The target is the KH type-2 domain of the GTPase Era from Xanthomonas oryzae pv. oryzae. Its binding site spans β-strands, neighbouring helices and connecting loops.

Target sequence: VREQLMRQLGEELPYATTVEIERFAEDGALLRIGAVIWVEREGQKAIVIGKGGTRLKEIGGKARLQMERLFGAKVFLETWVRVRE

Starting antibody Fv: VH: QVQLLESGGKLVKPGGSLRLSCAASGFTFSRTPAIWIRQAPGKGLEWISYIDDDGSITIYADSLMGRFTISRDNAKNSLYLQMNSLRTEDTAVYYCARALGGFEFAGGIGGLLDHWGQGTLVTVSS VL: DIVMTQSPLSLPVTPGEPASISCRSSQSSEDPYDDDYLEWYLQKPGQSPQLLIYLLSVRASGVPDRFSGSGSGTDFTLKISRVEAEDAGVYYCMQKDGLIRTFGGGTKVEIK

Computed backbone of the complex, before any changes:
């Protein structure tokens, strides 16, 4: 399950990023998924997020819909971009 | 208990400057994005600015025209809004809010405004 | 930018009766992800806003089940099955577009 989620997000990301799933929880019919996207530099963080967060919105939105299809459940996906030292 | 407490609102003249503060407690502020929202008297809510957890990403409503600066001091669990070149239309109650769900997990695009401060009134008048 | 238009502006309701509030987004349905980032907030008299509904239809913690959210495309609805006195206040829809958040103009619910 964790590996499947990481693949779904990774397919939408530029190379040289790493995805970790930090939480996965069932809340009734809702699946809550928290993911961290690791980048190497601050400049890469801005690129992944995009102006006004629009790129990350596209990445997360596509991943969320794929996860909903995979699990047959509504998904609340939270994503966070962090810089790895 | 999650708490957010705004301060610094007061009467200022047009063209003046003012810095608002928001003190956070009861959660890990340094891992939590934060937002300023304002509400003019008798009017609706208006999002005005966002800052991510470490302060590296800031975004502003176009209506501010570059006059406001959001910042944070994670060592002091504090969020700030520097307002310059104030106009009468900036008169509003200013709220801070965290952009994170109830898991106290560091938020991102999906973050919710689940806790708001009580607001601080800024009045811009001659 | 997205414009969120709410109707009605004012909604007087008899206690125990249902209420329905509409919210329309100016953004077309070309981006199917936008529907799911719709939230509803209540600002009771003299209070800060509070989250009621997120992800279009999920109730926030502590929100009674008489509140429900629905919709698709650009048209969204908040329903209160039986209005209580404590439900008085101004209701706002809000749609996220990435990190940008846009509130509707508000609907004032008054208990008659």
């Amino acid at each position: 399950v964790r590996e499947q989620l990481m693949r779904q997000l990774g397919e939408e990301l530029p190379y040289a990023t790493t995805v970790e799933i930090e939480r996965f929880a069932e809340d009734g019919a809702l699946l809550r998924i928290g993911a961290v996207i690791w980048v190497e530099r601050e400049g890469q963080k801005a690129i992944v997020i995009g102006k006004g967060g629009t790129r990350l919105k596209e990445i997360g939105g596509k991943a969320r819909l794929q996860m909903e299809r995979l699990f047959g459940a509504k998904v609340f996906l939270e994503t966070w971009v962090r810089v790895r030292e | 208990q999650v708490q957010l407490l705004e301060s610094g609102g007061k009467l200022v003249k047009p063209g003046g400057s003012l810095r608002l503060s928001c003190a956070a407690s009861g959660f890990t502020f340094s891992r939590t994005p934060a937002i300023w929202i304002r509400q003019a008297p008798g009017k609706g809510l208006e999002w005005i600015s966002y800052i991510d957890d470490d302060g590296s990403i800031t975004i502003y409503a176009d209506s501010l025209m570059g006059r406001f600066t959001i910042s944070r001091d994670n060592a002091k669990n504090s969020l700030y809004l520097q307002m310059n070149s104030l106009r009468t239309e900036d008169t509003a109650v200013y709220y801070c809010a965290r952009a994170l769900g109830g898991f106290e997990f560091a938020g991102g695009i999906g973050g919710l405004l689940d806790h708001w401060g009580q607001g601080t009134l800024v009045t811009v008048s001659s | 930018d997205i414009v969120m238009t709410q109707s009605p502006l004012s909604l007087p309701v008899t206690p125990g009766e249902p209420a329905s509030i509409s919210c329309r987004s100016s953004q077309s349905s070309e981006d199917p992800y936008d529907d799911d980032y719709l939230e509803w907030y209540l600002q009771k008299p003299g209070q800060s806003p509070q989250l009621l509904i997120y992800l279009l239809s999920v109730r926030a913690s502590g929100v009674p089940d008489r509140f429900s959210g629905s919709g698709s495309g650009t048209d969204f609805t908040l329903k209160i099955s039986r209005v209580e006195a404590e439900d008085a206040g101004v209701y706002y829809c809000m749609q996220k577009d990435g990190l940008i958040r846009t509130f509707g103009g508000g609907t004032k619910v008054e208990i008659k």

Heavy- and light-chain residues carry H: and L:, target residues have no prefix, and numbering is sequential along each chain. Each candidate is built from and compared with the reference, the best design so far. All structures and binding effects come from computation, not experiment.

## Candidate 1

The swaps are L:V58->W and L:G98->W. The valine rests against L30 and K74, while the glycine grazes G52, G53 and K57.

Predicted binding is much weaker, and the starting design remains the reference. No reliable pose emerges, so crowding by either tryptophan is only a guess.

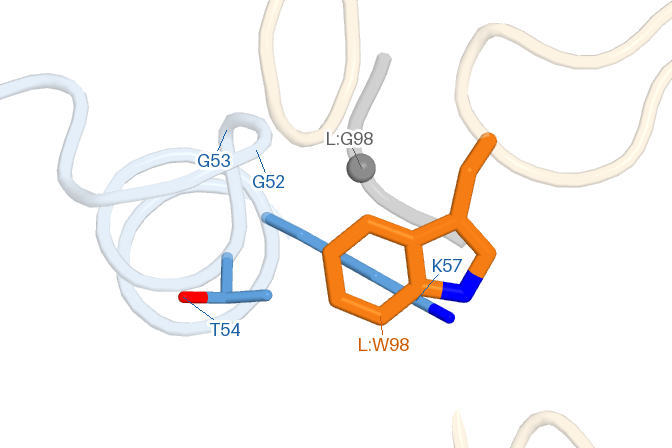
L:G98->W beside G52, G53 and K57, with the old side chain gray, the new orange and target residues blue. Here and below, any dashes link polar atoms that lie close in one sampled model; some don't hold up in repeat predictions, and the text doesn't count them.

## Candidate 2

CDR-H3 receives H:F105->W, H:G108->N and H:G110->N. H:F105 contacts E22, R23 and G34, H:G108 pairs backbones with T79, and H:G110 brushes F76 and L77.

Predicted affinity increases, and all three swaps enter the reference. The tryptophan reaches A35, V36 and W80. H:N108 keeps the pairing, meets L56 and W80, and hydrogen-bonds to the V81 backbone, while H:N110 lies against F76 and E78. Fuller coverage of the strands probably helps.

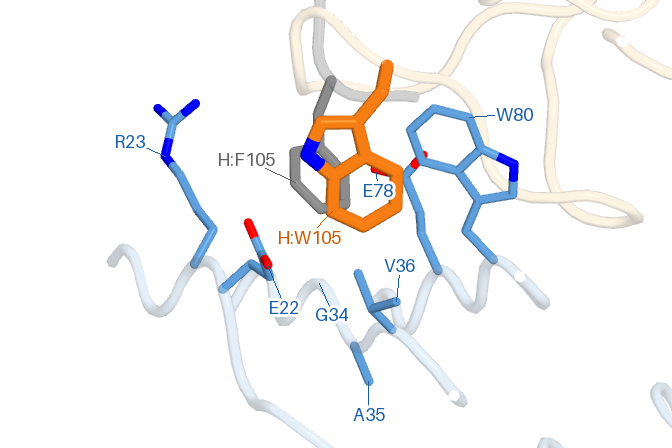
H:F105->W with G34, A35, V36 and W80.

## Candidate 3

Next come H:I59->N, H:W105->V and L:G98->Y. H:I59 and L:G98 lie loosely near G52, whereas H:W105 spreads across the strands.

This candidate comes out far behind in the prediction. H:N59 stays peripheral, the valine only skims E22 and W80, and the tyrosine presses on G53 and K57. Lost aromatic packing, added bulk at L:98, or both could be responsible.

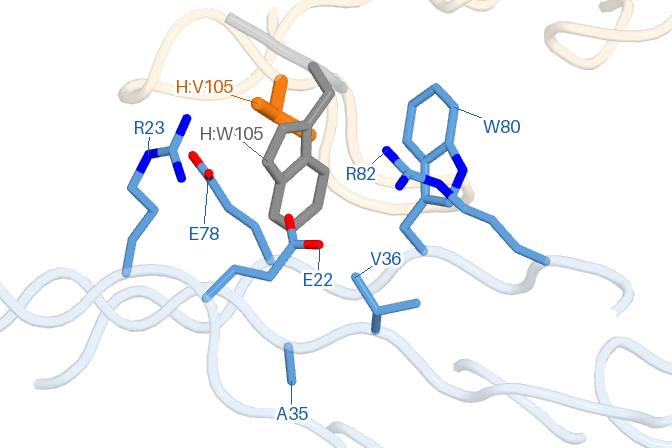
H:W105->V with E22, V36 and W80.

## Candidate 4

L:S57->A alters a residue just reaching K74. L:L99->R replaces a leucine that covers G52 and G53 and bonds backbone to backbone with G52.

The pair is expected to reduce affinity sharply. The alanine makes no lasting contact, the arginine shifts to G53 and T54 without the backbone bond, and the H:D52 salt bridge to K45 disappears. Arginine may suit this lysine-flanked loop poorly.

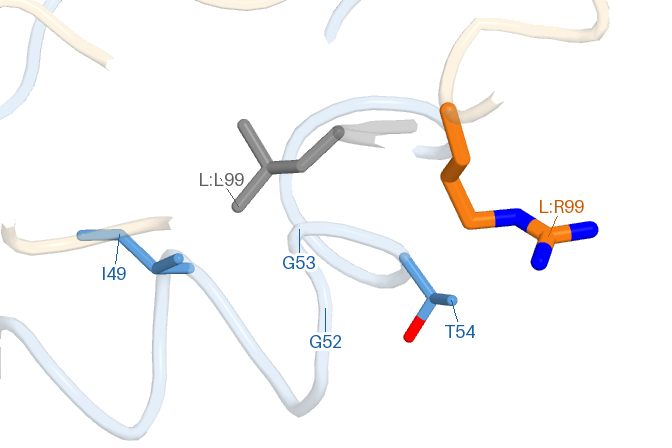
L:L99->R with G52, G53 and T54.

## Candidate 5

Here the swaps are H:F103->D and L:V58->I. The phenylalanine lies across R23, R32, I33, G34 and E78, and the valine touches L30.

Predicted binding is stronger, so both are carried forward. H:D103 forms a salt bridge with R23, and L:I58 leans on K74. Charge pairing plausibly outweighs the lost ring and the nearby negative E78, though the isoleucine may contribute.

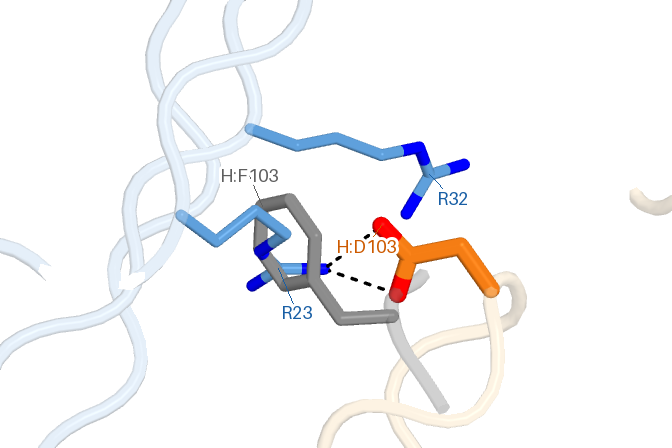
H:F103->D with R23 and R32, the old binder laid onto the new pose.

## Candidate 6

This candidate combines H:N108->S, H:L112->P and L:D97->L. H:N108 bonds to the T79 and V81 backbones, H:L112 rests on F76, and L:D97 pairs with K57.

Predicted affinity decreases steeply. The serine touches E78 and W80 but loses both hydrogen bonds, the proline scarcely reaches F76, and the K57 salt bridge goes. These losses may add up.

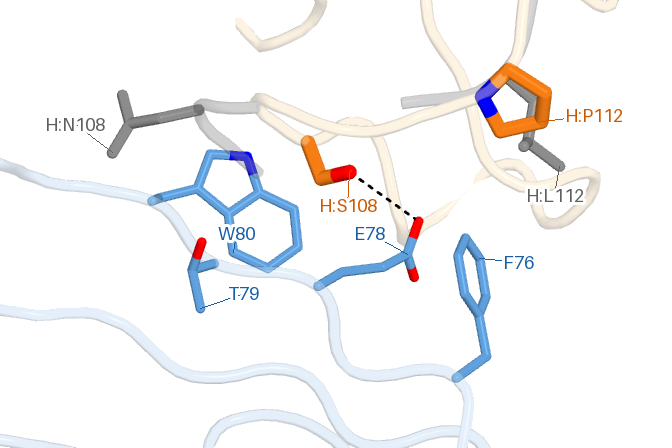
H:N108->S and H:L112->P with F76, T79 and W80, the old binder laid onto the new pose.

## Candidate 7

H:I57->V shortens a contact with I49, while H:W105->F and H:N108->G restore starting residues at positions touching W80.

Predicted binding is essentially unchanged, and the reference stays. The valine now meets W80, the phenylalanine covers much of the tryptophan's patch, and the glycine barely engages. Neither H:W105 nor H:N108 appears indispensable, perhaps because a new H:R31 salt bridge to E22 compensates.

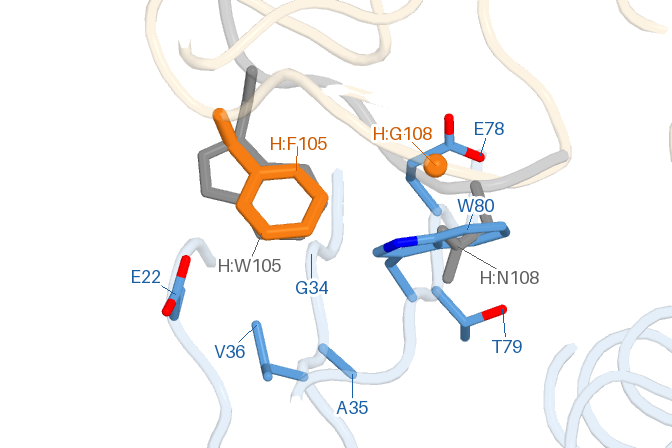
H:W105->F and H:N108->G with G34, V36, T79 and W80.

## Candidate 8

The swaps are H:N108->Y, L:D36->E and L:Y37->Q. H:N108 sits against L56 and W80, L:D36 forms salt bridges with R64 and K74, and L:Y37 grazes R64.

Together they are predicted to diminish binding. H:Y108 keeps the backbone bonds and adds K45 and I49, but the glutamate loses K74 and the glutamine makes no stable contact. The light-chain losses may outweigh the extra packing.

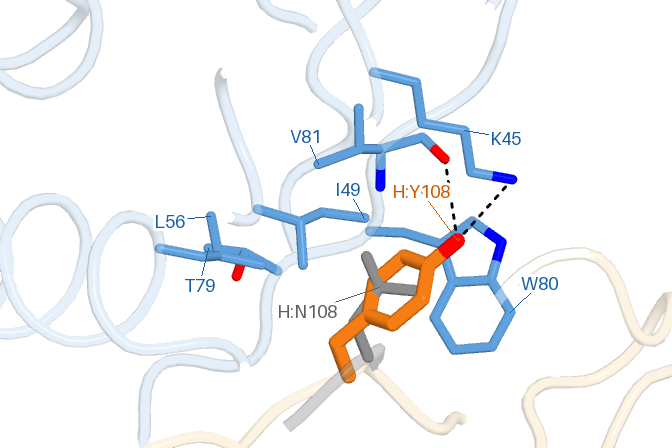
H:N108->Y with K45, I49, L56 and W80.

## Candidate 9

The heavy chain takes H:R31->M, H:N108->L and H:L112->W. H:R31 skims W80, H:N108 bonds to T79 and V81, and H:L112 contacts F76.

Predicted binding is far weaker. The methionine and tryptophan keep their predecessors' partners, while the leucine gains I49 but loses the V81 hydrogen bond. Glycine lacked that bond too, so bulk at H:108 or H:112 seems a likelier cause.

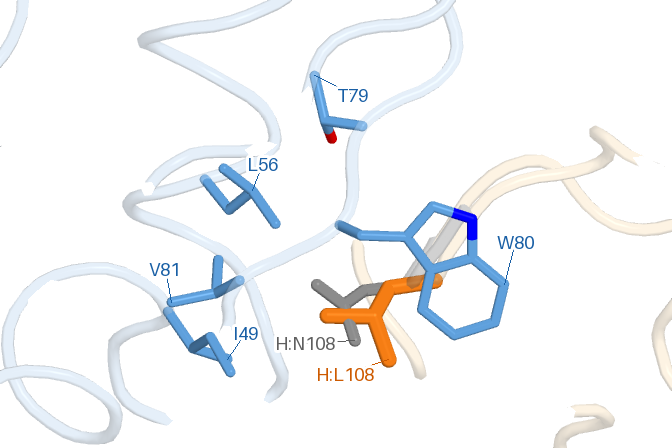
H:N108->L with I49, L56, W80 and V81.

## Candidate 10

H:G107->L, L:Y33->T and L:G98->T come together. H:G107 bonds through its backbone to E78, L:Y33 lies along the helix from K57 to L65, and L:G98 sits near G52.

Predicted affinity decreases greatly. The leucine trades the E78 bond for W80 packing, and L:T33 loses K57, E58 and K62. L:T98 gains a bond to the G52 backbone, which may not offset the reduced helix coverage.

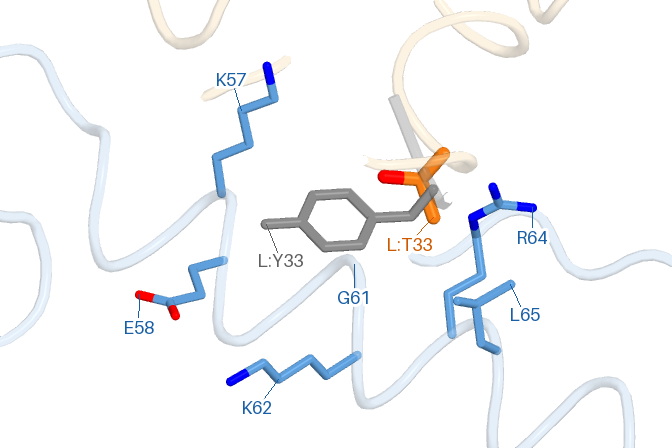
L:Y33->T with K57, E58, G61, K62 and L65.

## Candidate 11

The swaps are H:G102->P, H:A106->G and L:D97->F. H:G102 has no persistent partner, H:A106 touches and hydrogen-bonds to W80, and L:D97 pairs with K57.

The candidate comes out ahead in the prediction and becomes the reference. The proline settles against R32 and F76, H:G106 bonds to E78, and H:W105 takes over the backbone bond to W80. L:F97 hardly touches the target, so the old salt bridge looks dispensable. Proline may also stiffen CDR-H3 usefully.

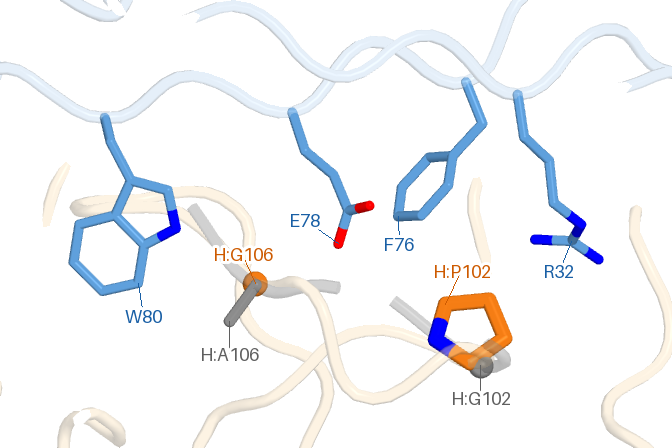
H:A106->G and H:G102->P with R32, F76, E78 and W80.

## Candidate 12

The light chain receives L:D35->Q, L:Y37->W and L:L99->Y. L:D35 has no regular contact, L:Y37 brushes G60, G61 and R64, and L:L99 holds G52 and G53.

These swaps are predicted to diminish binding severely. The glutamine stays free, L:Y99 preserves the leucine's contacts, and L:W37 reaches K57 and F76. H:W105 loses A35 and V36, suggesting that added bulk shifts the fit.

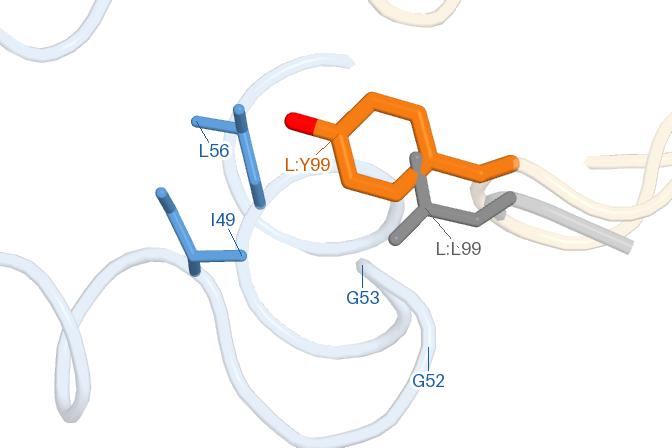
L:L99->Y with I49, G52, G53 and L56.

## Candidate 13

L:Y37->W, at the position skimming the helix, now accompanies H:E104->D and L:K96->N, whose original residues have no steady partners.

The expected result is a large reduction in affinity. H:D104 remains unengaged, L:N96 bonds through its backbone to K57, and the tryptophan meets R64 and F76. H:W105 loses its W80 bond, hinting that CDR-H3 is disturbed.

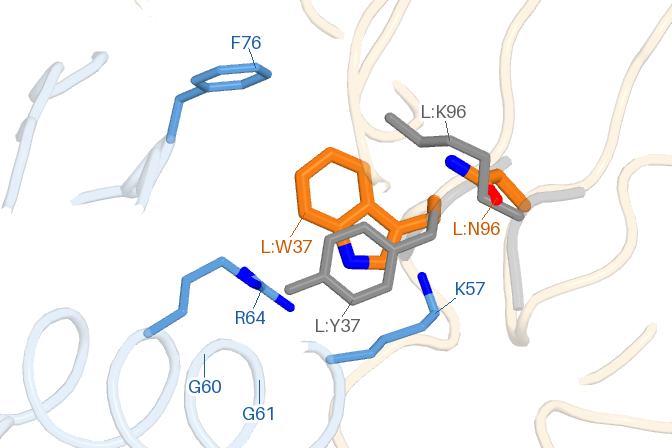
L:Y37->W and L:K96->N with K57, R64 and F76.

## Candidate 14

L:Y37->W is paired with L:I100->P. The old residues lightly touch the helix and G52, respectively.

Predicted binding is considerably weaker. The proline makes no sustained contact, the tryptophan again meets F76, and CDR-H3 loses hydrogen bonds to W80 and L77. Although never tested alone, L:W37 is the common suspect in candidates 12 to 14, possibly crowding CDR-H3.

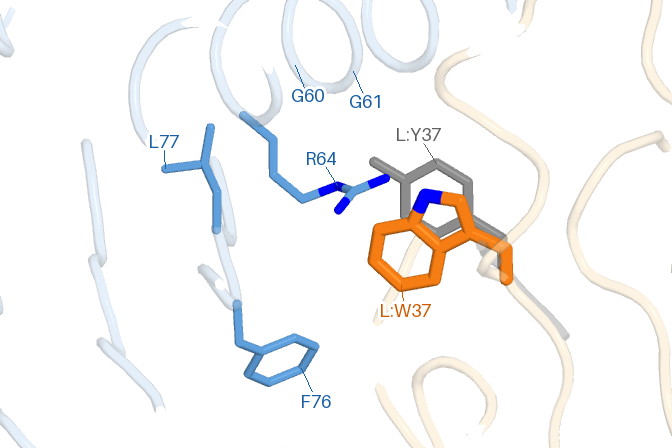
L:Y37->W with R64, F76 and L77.

## Candidate 15

The swaps are H:D53->T, H:L112->F and L:S57->I. H:D53 touches W80 and pairs with R82, H:L112 rests on F76, and L:S57 grazes K74.

This candidate falls behind in the prediction. The threonine keeps W80 but loses the salt bridge, a plausible cost. The phenylalanine gains no new partner, and L:I57 takes up K74 while L:I58 lets go.

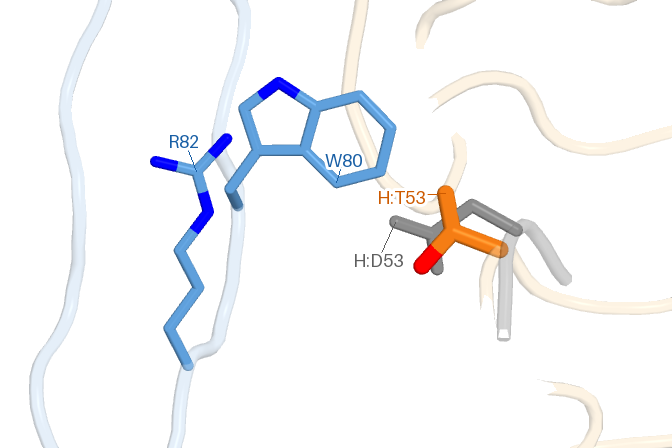
H:D53->T with W80 and R82.

## The resulting design

Candidate 11 is the best overall, with a confidently modelled interface and much stronger predicted binding than the start. It carries H:G102->P, H:F103->D, H:F105->W, H:A106->G, H:G108->N, H:G110->N, L:V58->I and L:D97->F.

Final sequence: VH: QVQLLESGGKLVKPGGSLRLSCAASGFTFSRTPAIWIRQAPGKGLEWISYIDDDGSITIYADSLMGRFTISRDNAKNSLYLQMNSLRTEDTAVYYCARALGPDEWGGNINGLLDHWGQGTLVTVSS VL: DIVMTQSPLSLPVTPGEPASISCRSSQSSEDPYDDDYLEWYLQKPGQSPQLLIYLLSIRASGVPDRFSGSGSGTDFTLKISRVEAEDAGVYYCMQKFGLIRTFGGGTKVEIK

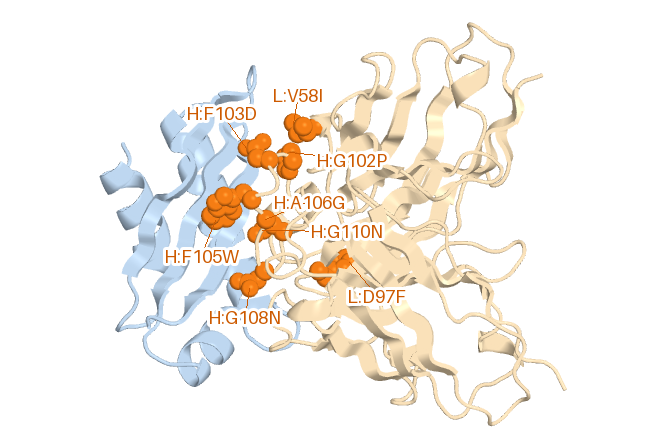
The final complex, target pale blue and binder pale orange, with changed side chains as orange spheres.

Because swaps come in groups, individual preferences remain inferences. The predictions favor a CDR-H3 lying along the strands: proline at H:102 against R32 and F76, an aromatic at H:105 over G34 to V36, and leucine at H:112 on F76. Asparagines at H:108 and H:110 suit the exposed backbone from L77 to V81, although glycine at H:108 can be tolerated.

Around this core, the predictions favor aspartates facing positive residues: H:D103 with R23, H:D53 with R82, H:D54 with K45, L:D34 with K57 and L:D36 with R64. They also favor L:Y33 along the helix and L:L99 on the glycine loop. They argue against adding a side chain at L:98, tryptophan at L:37, and large residues at H:108 or aromatics at H:112, even where these add contacts.